# Substitutions in a minibinder against a NAC domain protein

The surface this binder covers is made mostly of loops and strands, with a short stretch of helix alongside. It offers nonpolar side chains to rest against, hydroxyls and backbone groups for hydrogen bonds, and a few charges. It belongs to a NAC domain-containing protein from Nepetoideae, and the binder is a helical minibinder of 83 residues. All structures and binding effects here are computed predictions, not experimental measurements.

Target sequence: MESQQELNLPFGYKFNPTSVELLEDYLIPKLKGEKLPSPYVMDLHVYDYEPPQLPFNVFKHARENESYFFTEDLRKNTVEESQIRTTPNGYWKVYKDDVPIHRGNEVIGFKTNLLFHDLHGNQTKFKMIEYRCRFPAITNTAKSYIVCRVKLMRG

Starting binder sequence: MSRRKRRKLIRQIEDIAEAIKASPDKKSKVYRLMRRYLKELRTAPLSDDFMEGMVIRIANLLARRGDEEGKRLVKEALKVLRE

Predicted complex (target, then binder):
């Protein structure tokens, strides 16, 4: 296993950024094409996978069964608003939408909360939060991104 | 969950696939996705939510291509699903 080179972290530290930190330290720099402070947010199109297939427990200081992904924002140029994001064999369904993320008195982005279902409609214990910027920065890339935080909930 | 909704949706996706097939980009991601969805619709019991998600994903891919007739047909399919 390659060593983790980005951070000299204390024993017991867990990667647990606030929503503001995710936007300002990870998503905005990603949109600008800048280097990131750590590798804990992985480049992966989360909707191409069923949640059990996602890489969990990859990083020493990641929380168990929780991972963060940069995912292409497919909501751009959408024809119809939808509460559903399909995967090959299931779907994420929104249960709480457009929760504002505040820095002081300013809204800087939004969260959307989703629960995963199999293709028959049975609920699972996988939850996701989509994080997006309020005002997309001028990007150096052809793609726009969001951050997706995926977690297996304890039963 | 009605078989009637499901059969109507299959026909609507087939119509969209045929319209795209006449374009020079018939091997596109959206065409291949629709072919896969048709197979699933014919062979598996799918929730109404999953079927809506299929249609929305097709709609968004067609919107990025600027395909106006495809977008119109997808909106008709959504009305059927949401009845």
């Amino acid at each position: 296993m390659e060593s983790q080179q980005e951070l000299n972290l204390p024993f017991g530290y867990k990667f647990n950024p606030t929503s503001v930190e995710l936007l300002e330290d990870y998503l905005i720099p990603k949109l600008k094409g800048e280097k990131l402070p750590s590798p804990y947010v992985m480049d992966l199109h989360v909707y191409d996978y069923e949640p059990p297939q996602l890489p969990f427990n990859v990083f020493k200081h990641a929380r168990e069964n929780e991972s963060y992904f940069f995912t292409e924002d497919l909501r751009k140029n959408t024809v119809e608003e939808s509460q559903i994001r399909t995967t090959p064999n299931g779907y994420w369904k929104v249960y709480k939408d457009d929760v504002p993320i505040h820095r002081g008195n300013e809204v800087i982005g939004f969260k959307t909360n989703l629960l995963f279902h199999d293709l028959h409609g049975n609920q699972t214990k996988f939850k996701m939060i989509e994080y997006r910027c309020r005002f997309p920065a001028i990007t150096n890339t052809a793609k726009s991104y969001i951050v997706c935080r995926v977690k297996l909930m304890r039963g | 969950m009605s078989r009637r909704k499901r059969r109507k949706l299959i026909r609507q996706i087939e119509d969209i696939a045929e319209a795209i097939k006449a374009s020079p980009d018939k091997k596109s991601k959206v065409y291949r996705l629709m072919r896969r969805y048709l197979k699933e619709l014919r062979t598996a019991p799918l929730s109404d939510d999953f079927m809506e998600g299929m249609v929305i994903r097709i709609a968004n891919l067609l919107a990025r291509r600027g395909d106006e007739e495809g977008k119109r047909l997808v909106k008709e399919a959504l009305k059927v699903l949401r009845e």

Each trial makes three substitutions in the working design, the best binder so far, and is judged against it.

## The loop before helix 3 and the salt bridges

Should we expect S47→Y/R57→Q/K71→W to boost binding? No, expect a large decline, with no reliable pose. In the working design, S47 hydrogen-bonds to target Y91, R57 forms a salt bridge with target D48, and K71 rests against target V79. Glutamine cannot replace the charge, and the two bulky rings may be hard to accommodate.

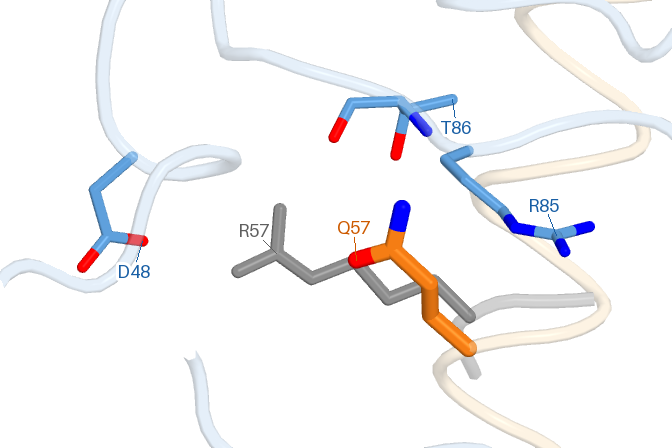
R57→Q overlaid on the working design's pose, with the old side chain gray, the new one orange, and target D48, R85 and T86 blue. The close-ups each come from a single predicted structure, whose polar contacts are dashed; the text follows the consensus of the predictions, so the two can differ.

Does the F50→L/E52→D/R64→Q variant gain or lose affinity? It is predicted to lose a great deal, and cannot be placed with confidence. F50 lies against target T86, G90, Y91 and L119, whereas E52 and R64 only graze the surface. Losing the broad aromatic ring is the likeliest cause, though it is not tested alone.

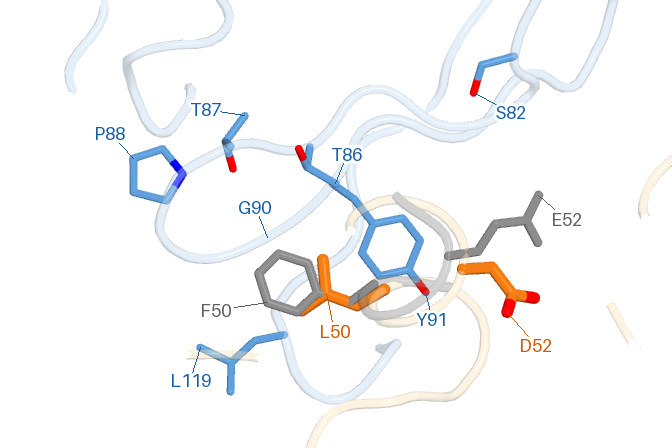
F50→L/E52→D with target S82, T86, G90, Y91 and L119.

Does R36→G/G53→E/R82→Y reduce the binder's predicted hold? Yes, sharply, and no dependable pose emerges. Tyrosine cannot keep the salt bridge from R82 to target E80. Glutamate may also crowd target I84 and T86, which G53 just brushes, while glycine at 36 could weaken helix 2.

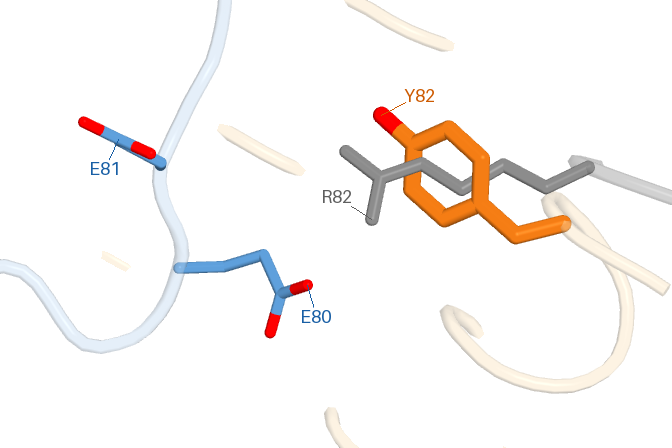
R82→Y overlaid on the working design's pose, beside target E80 and E81.

Is tighter or looser binding expected after I13→L/K21→L/S47→A? Much looser in the model, with the placement uncertain. Of the three, only S47 has steady contacts, with target Y91, L119 and H120. Alanine lacks the hydroxyl for bonding to target Y91, which suggests that this small polar group matters, although the helix 1 substitutions could affect the fold.

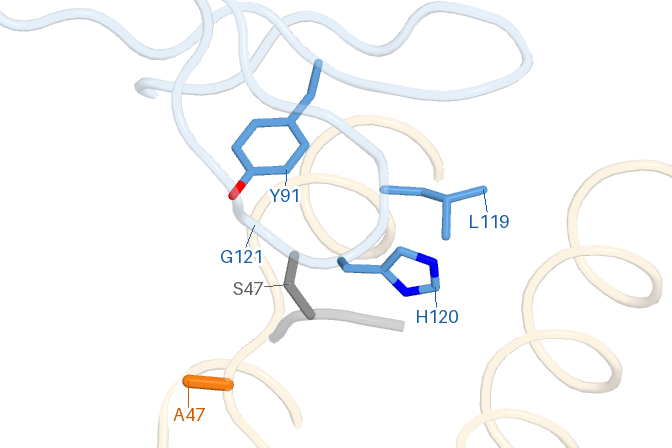
S47→A overlaid on the working design's pose, among target Y91, L119, H120 and G121.

Would you expect L46→V/R57→I/L78→H to destabilise the complex? Yes, it is predicted to be greatly destabilised, with no settled pose. The two leucines cover target L119 and E80 respectively, and their replacements change shape or polarity. Isoleucine at 57 gives up the charge pairing with target D48, another plausible cost.

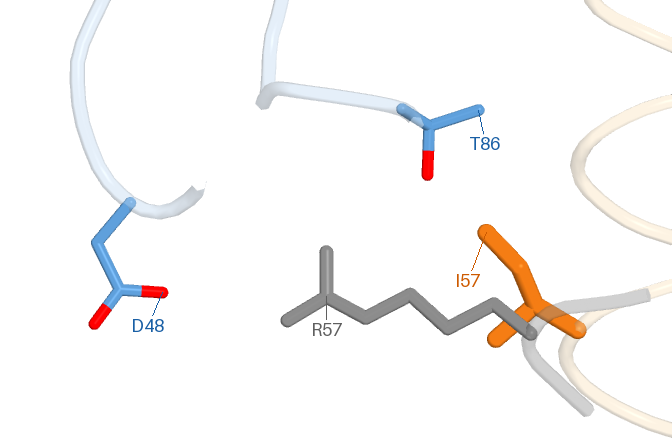
R57→I overlaid on the working design's pose, near target D48 and T86.

## Helix 2, helix 3 and the target's strands

Would you expect R36→N/E40→K/N60→D to loosen the binder's hold? No, the predicted hold tightens, and this variant becomes the working design. Where E40 only skims target P88, K40 hydrogen-bonds to its backbone and lies against target N89 and L119. D60 keeps the bonds that N60 makes to target T78 and the V79 backbone, and N36 has no steady contact.

Elsewhere, E52 gains a hydrogen bond to target S82, while I56 leaves that serine and A59 draws back from target V79. Lysine's reach and ability to donate hydrogen bonds offer a reasonable explanation, but the gain belongs to all three substitutions together.

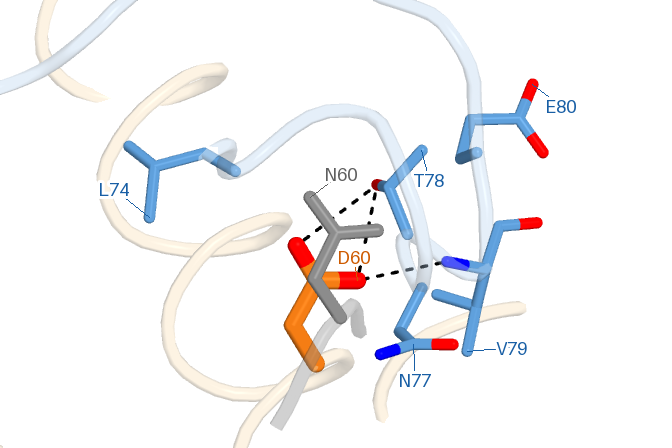
N60→D with target L74, N77, T78, V79 and E80.

Should we expect K40→F/A59→L/R82→Y to boost binding? No, a steep decline is predicted. F40 keeps none of lysine's contacts, and L59 still hardly reaches target V79. Y82 rests on target E80 without the salt bridge, while E52 and I56 lose target S82 and E80 respectively. The added bulk appears not to repay the lost polar interactions.

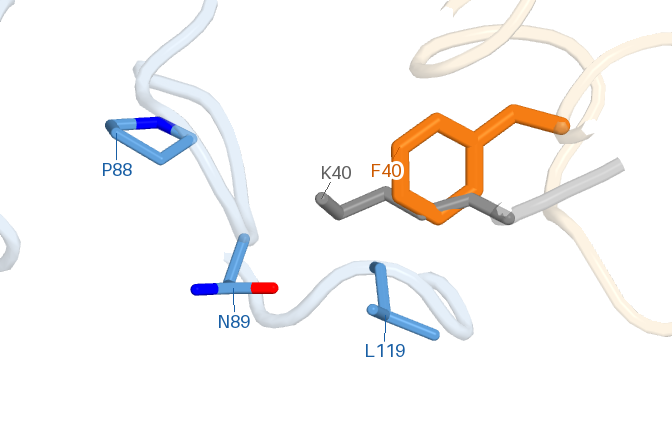
K40→F with target P88, N89 and L119.

Does P45→I/D49→S/F50→Y gain or lose affinity? Predicted affinity falls heavily, and the pose is unresolved. P45 sits against target H120, and D49 lies on target I84 and Y91 while pairing with target K93. Serine removes that charge, isoleucine may relax the loop, and tyrosine's extra hydroxyl may fit poorly where F50 sits.

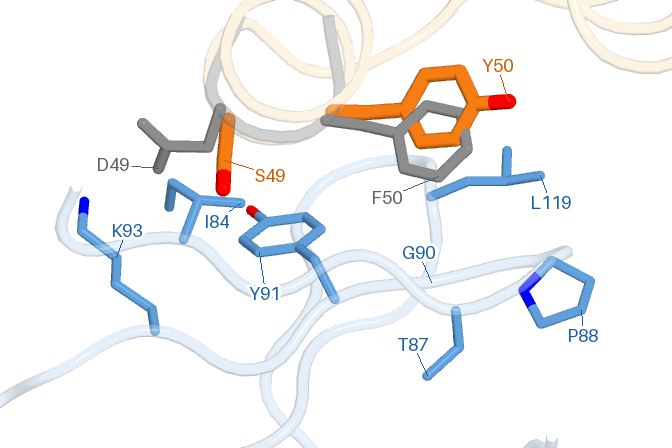
F50→Y/D49→S overlaid on the working design's pose, with target I84, G90, Y91, K93 and L119.

Does K40→R/A44→G/D49→N reduce the modelled hold on the target? Yes, severely, leaving no trustworthy pose. Asparagine is about the size of aspartate but cannot form its salt bridge with target K93, so charge may matter at 49. Arginine could also disturb the contacts of K40, and glycine makes the loop more flexible.

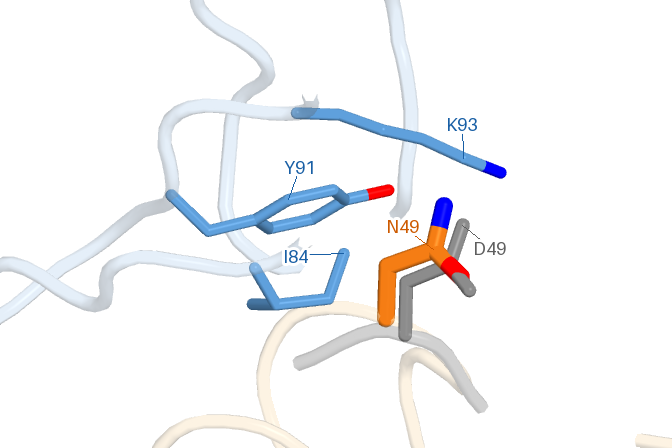
D49→N overlaid on the working design's pose, beside target I84, Y91 and K93.

Is binding predicted to be tighter or looser after K40→R/L78→A/R82→N? Far looser. R40 hydrogen-bonds to target N89 but lacks lysine's packing and its bond to target P88. The shorter A78 and N82 both lose target E80, as does I56, and E52 loses target S82. A new bond from R57 to the backbone of target Y47 apparently cannot compensate.

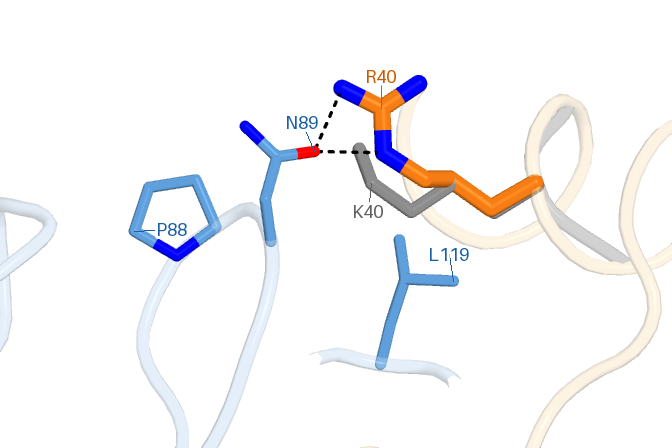
K40→R with target P88, N89 and L119.

Would you expect D49→F/F50→Q/R57→N to destabilise the complex? Yes, the model predicts strong destabilisation and finds no convincing pose. These substitutions remove the charges that pair with target K93 and D48, and put a polar amide in place of the ring against target Y91 and L119. A phenylalanine one position earlier does not rescue the combination.

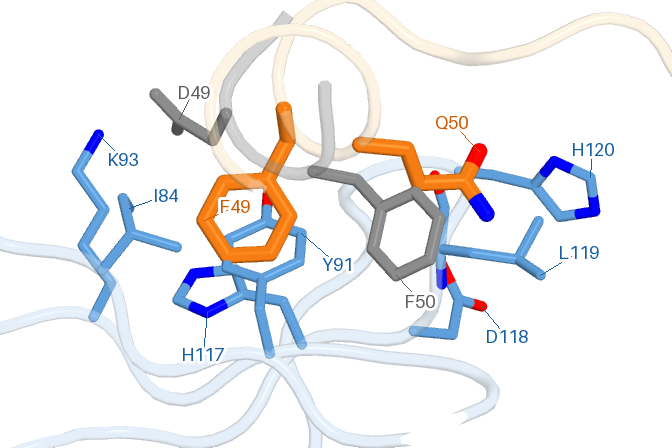
F50→Q/D49→F overlaid on the working design's pose, with target I84, Y91, K93 and L119.

## Around the target's T78–S82 loop

Would you expect I56→E/A59→M/R82→Y to loosen the hold? Yes, the computed hold loosens. E56 trades packing against target E80 for a hydrogen bond to target S82, which E52 loses, and neither M59 nor Y82 finds a steady partner. D60 also loses its packing with target T78 and its bond to the target V79 backbone. These losses seem to outweigh new contacts from F50 to target N89 and from R64 to target L74.

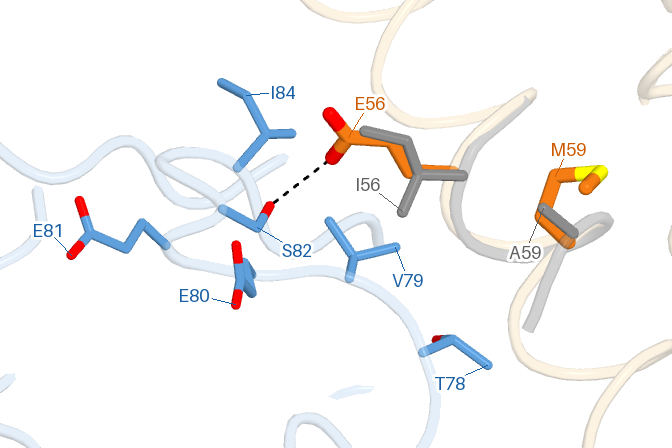
I56→E/A59→M with target T78, V79, E80 and S82.

Should we expect E52→K/M54→I/A63→F to boost binding? Yes, a boost is predicted, and all three join the working design. F63 settles against target V79, which alanine scarcely reaches, a sensible nonpolar pairing. I54, like methionine, only brushes target T86. K52 gives up the bond to target S82, suggesting that this bond is dispensable.

Farther away, Y37 gains contacts with the backbone of target T87 and with target P88, and F50 reaches target N89. R82 keeps its salt bridge to target E80 but no longer lies against it. The improvement may owe as much to these shifts as to the new ring.

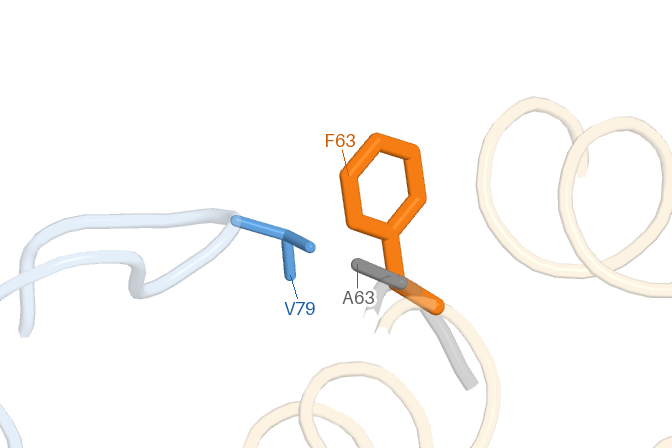
A63→F beside target V79.

Does I54→M/D60→N/E69→D gain or lose affinity? It loses predicted affinity. N60 bonds to the backbone of target V79 and E80 but drops the hydrogen bond to target T78, while contacts at 54 and 69 are unchanged. Y37 and F50 lose their recent gains, although I56 reaches target S82 and F63 reaches target N77. Since asparagine does bond to target T78 in the starting design, any preference for aspartate probably depends on its surroundings.

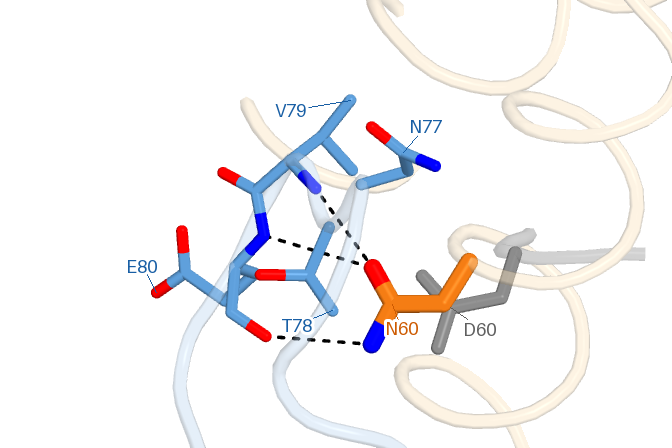
D60→N with target N77, T78, V79 and E80.

Does A59→R/D60→T/L78→M reduce the predicted hold? Yes, it is reduced. T60 touches target L74 in place of bonding to target T78 and V79. M78 loses target V79, which L78 now covers in the working design, and R59 makes no lasting contact. I56 and F63 also part from target E80 and V79 respectively, suggesting a poorer fit along the whole loop.

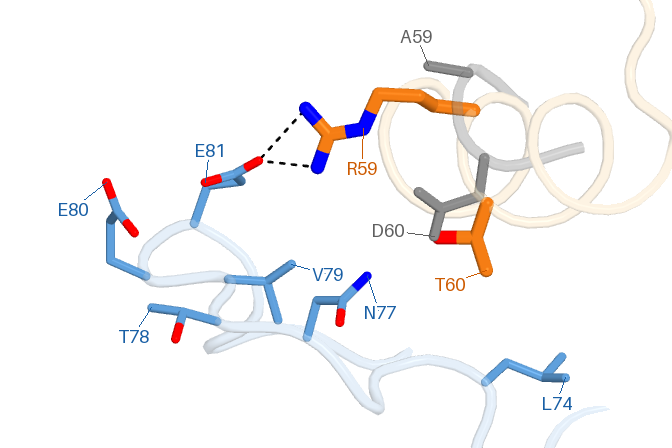
D60→T/A59→R with target L74, T78, V79 and E80.

## Around target L119 and T86

Is tighter or looser binding expected after P45→Q/S47→L/L78→H? Far looser, by prediction, and the pose is in doubt. P45 and S47 both meet target H120, and S47 also bonds to target Y91 and the L119 backbone. Losing proline's rigidity and serine's hydroxyl may upset this arrangement, while histidine is a more polar neighbour for target V79.

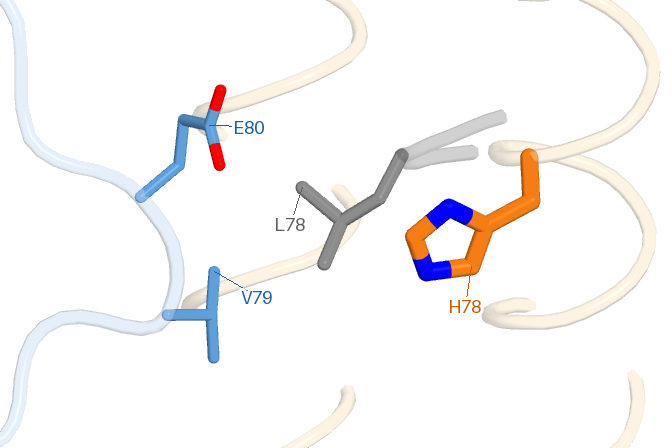
L78→H overlaid on the working design's pose, near target V79 and E80.

Would you expect A44→D/L46→F/R57→K to destabilise the complex? Yes, a large loss of stability is predicted, with no clear placement. Lysine keeps the positive charge but may not span both target D48 and the T86 backbone as R57 now does. The new charge at 44 or the larger side chain at 46, both beside target L119, could equally be responsible.

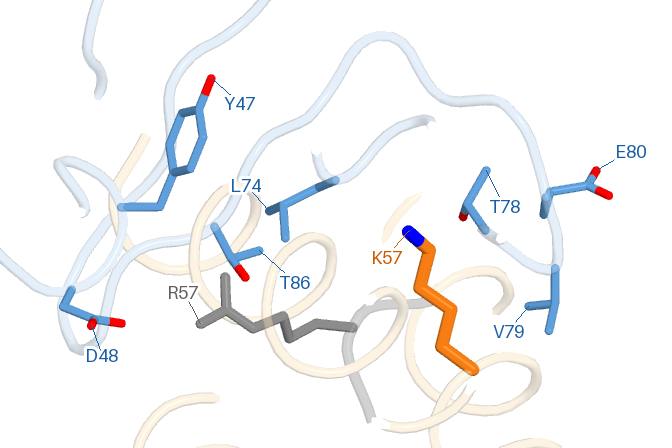
R57→K overlaid on the working design's pose, with target Y47, D48 and T86.

Would you expect Y37→F/F50→L/D60→E to loosen the hold? Yes, the modelled hold loosens greatly. Without the hydroxyl, F37 loses the hydrogen bonds to target T86 and T87 and only grazes target P88. L50 keeps target Y91 and L119 but loses target T86, N89 and G90, and the longer E60 no longer bonds to target T78 or V79. Each substitution looks conservative, yet each sheds contacts.

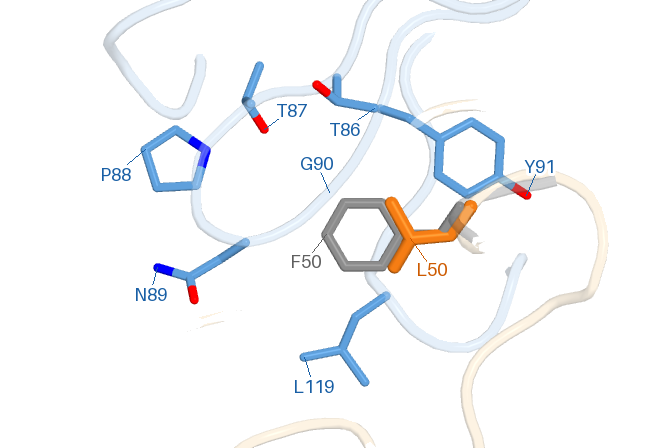
F50→L with target T86, N89, G90, Y91 and L119.

## The whole interface

The best design carries R36→N/E40→K/N60→D and E52→K/M54→I/A63→F. It is predicted to bind far better than the starting design, and its interface is modelled with confidence.

Final binder sequence: MSRRKRRKLIRQIEDIAEAIKASPDKKSKVYRLMRNYLKKLRTAPLSDDFMKGIVIRIADLLFRRGDEEGKRLVKEALKVLRE

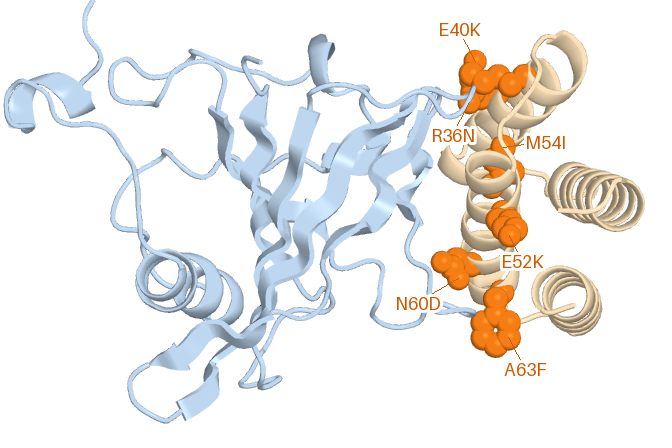
The final complex, with the target pale blue, the binder pale orange, and side chains that differ from the start as orange spheres.

The predictions favor keeping the binder's central loop and the start of helix 3 intact. That means P45 and L46 against target H120 and L119, a small hydroxyl at 47 for target Y91, a carboxylate at 49 for target K93, and phenylalanine at 50 spread between target T86 and L119. They also favor arginines at 57 and 82, opposite target D48 and E80.

Around this core, the favored helix 2 offers hydrogen bonds from N36, Y37 and K40 to the target's T86–N89 stretch. The target's T78–E80 segment is best met by a short polar side chain at 60, here aspartate, with nonpolar cover from I56, F63, V74 and L78.

The predictions disfavor combinations that remove the salt bridges, reshape the central loop, replace F50 or shorten the side chains reaching target E80, and even chemically similar replacements deserve caution. Because no substitution is tested alone, each preference is an inference from groups of changes.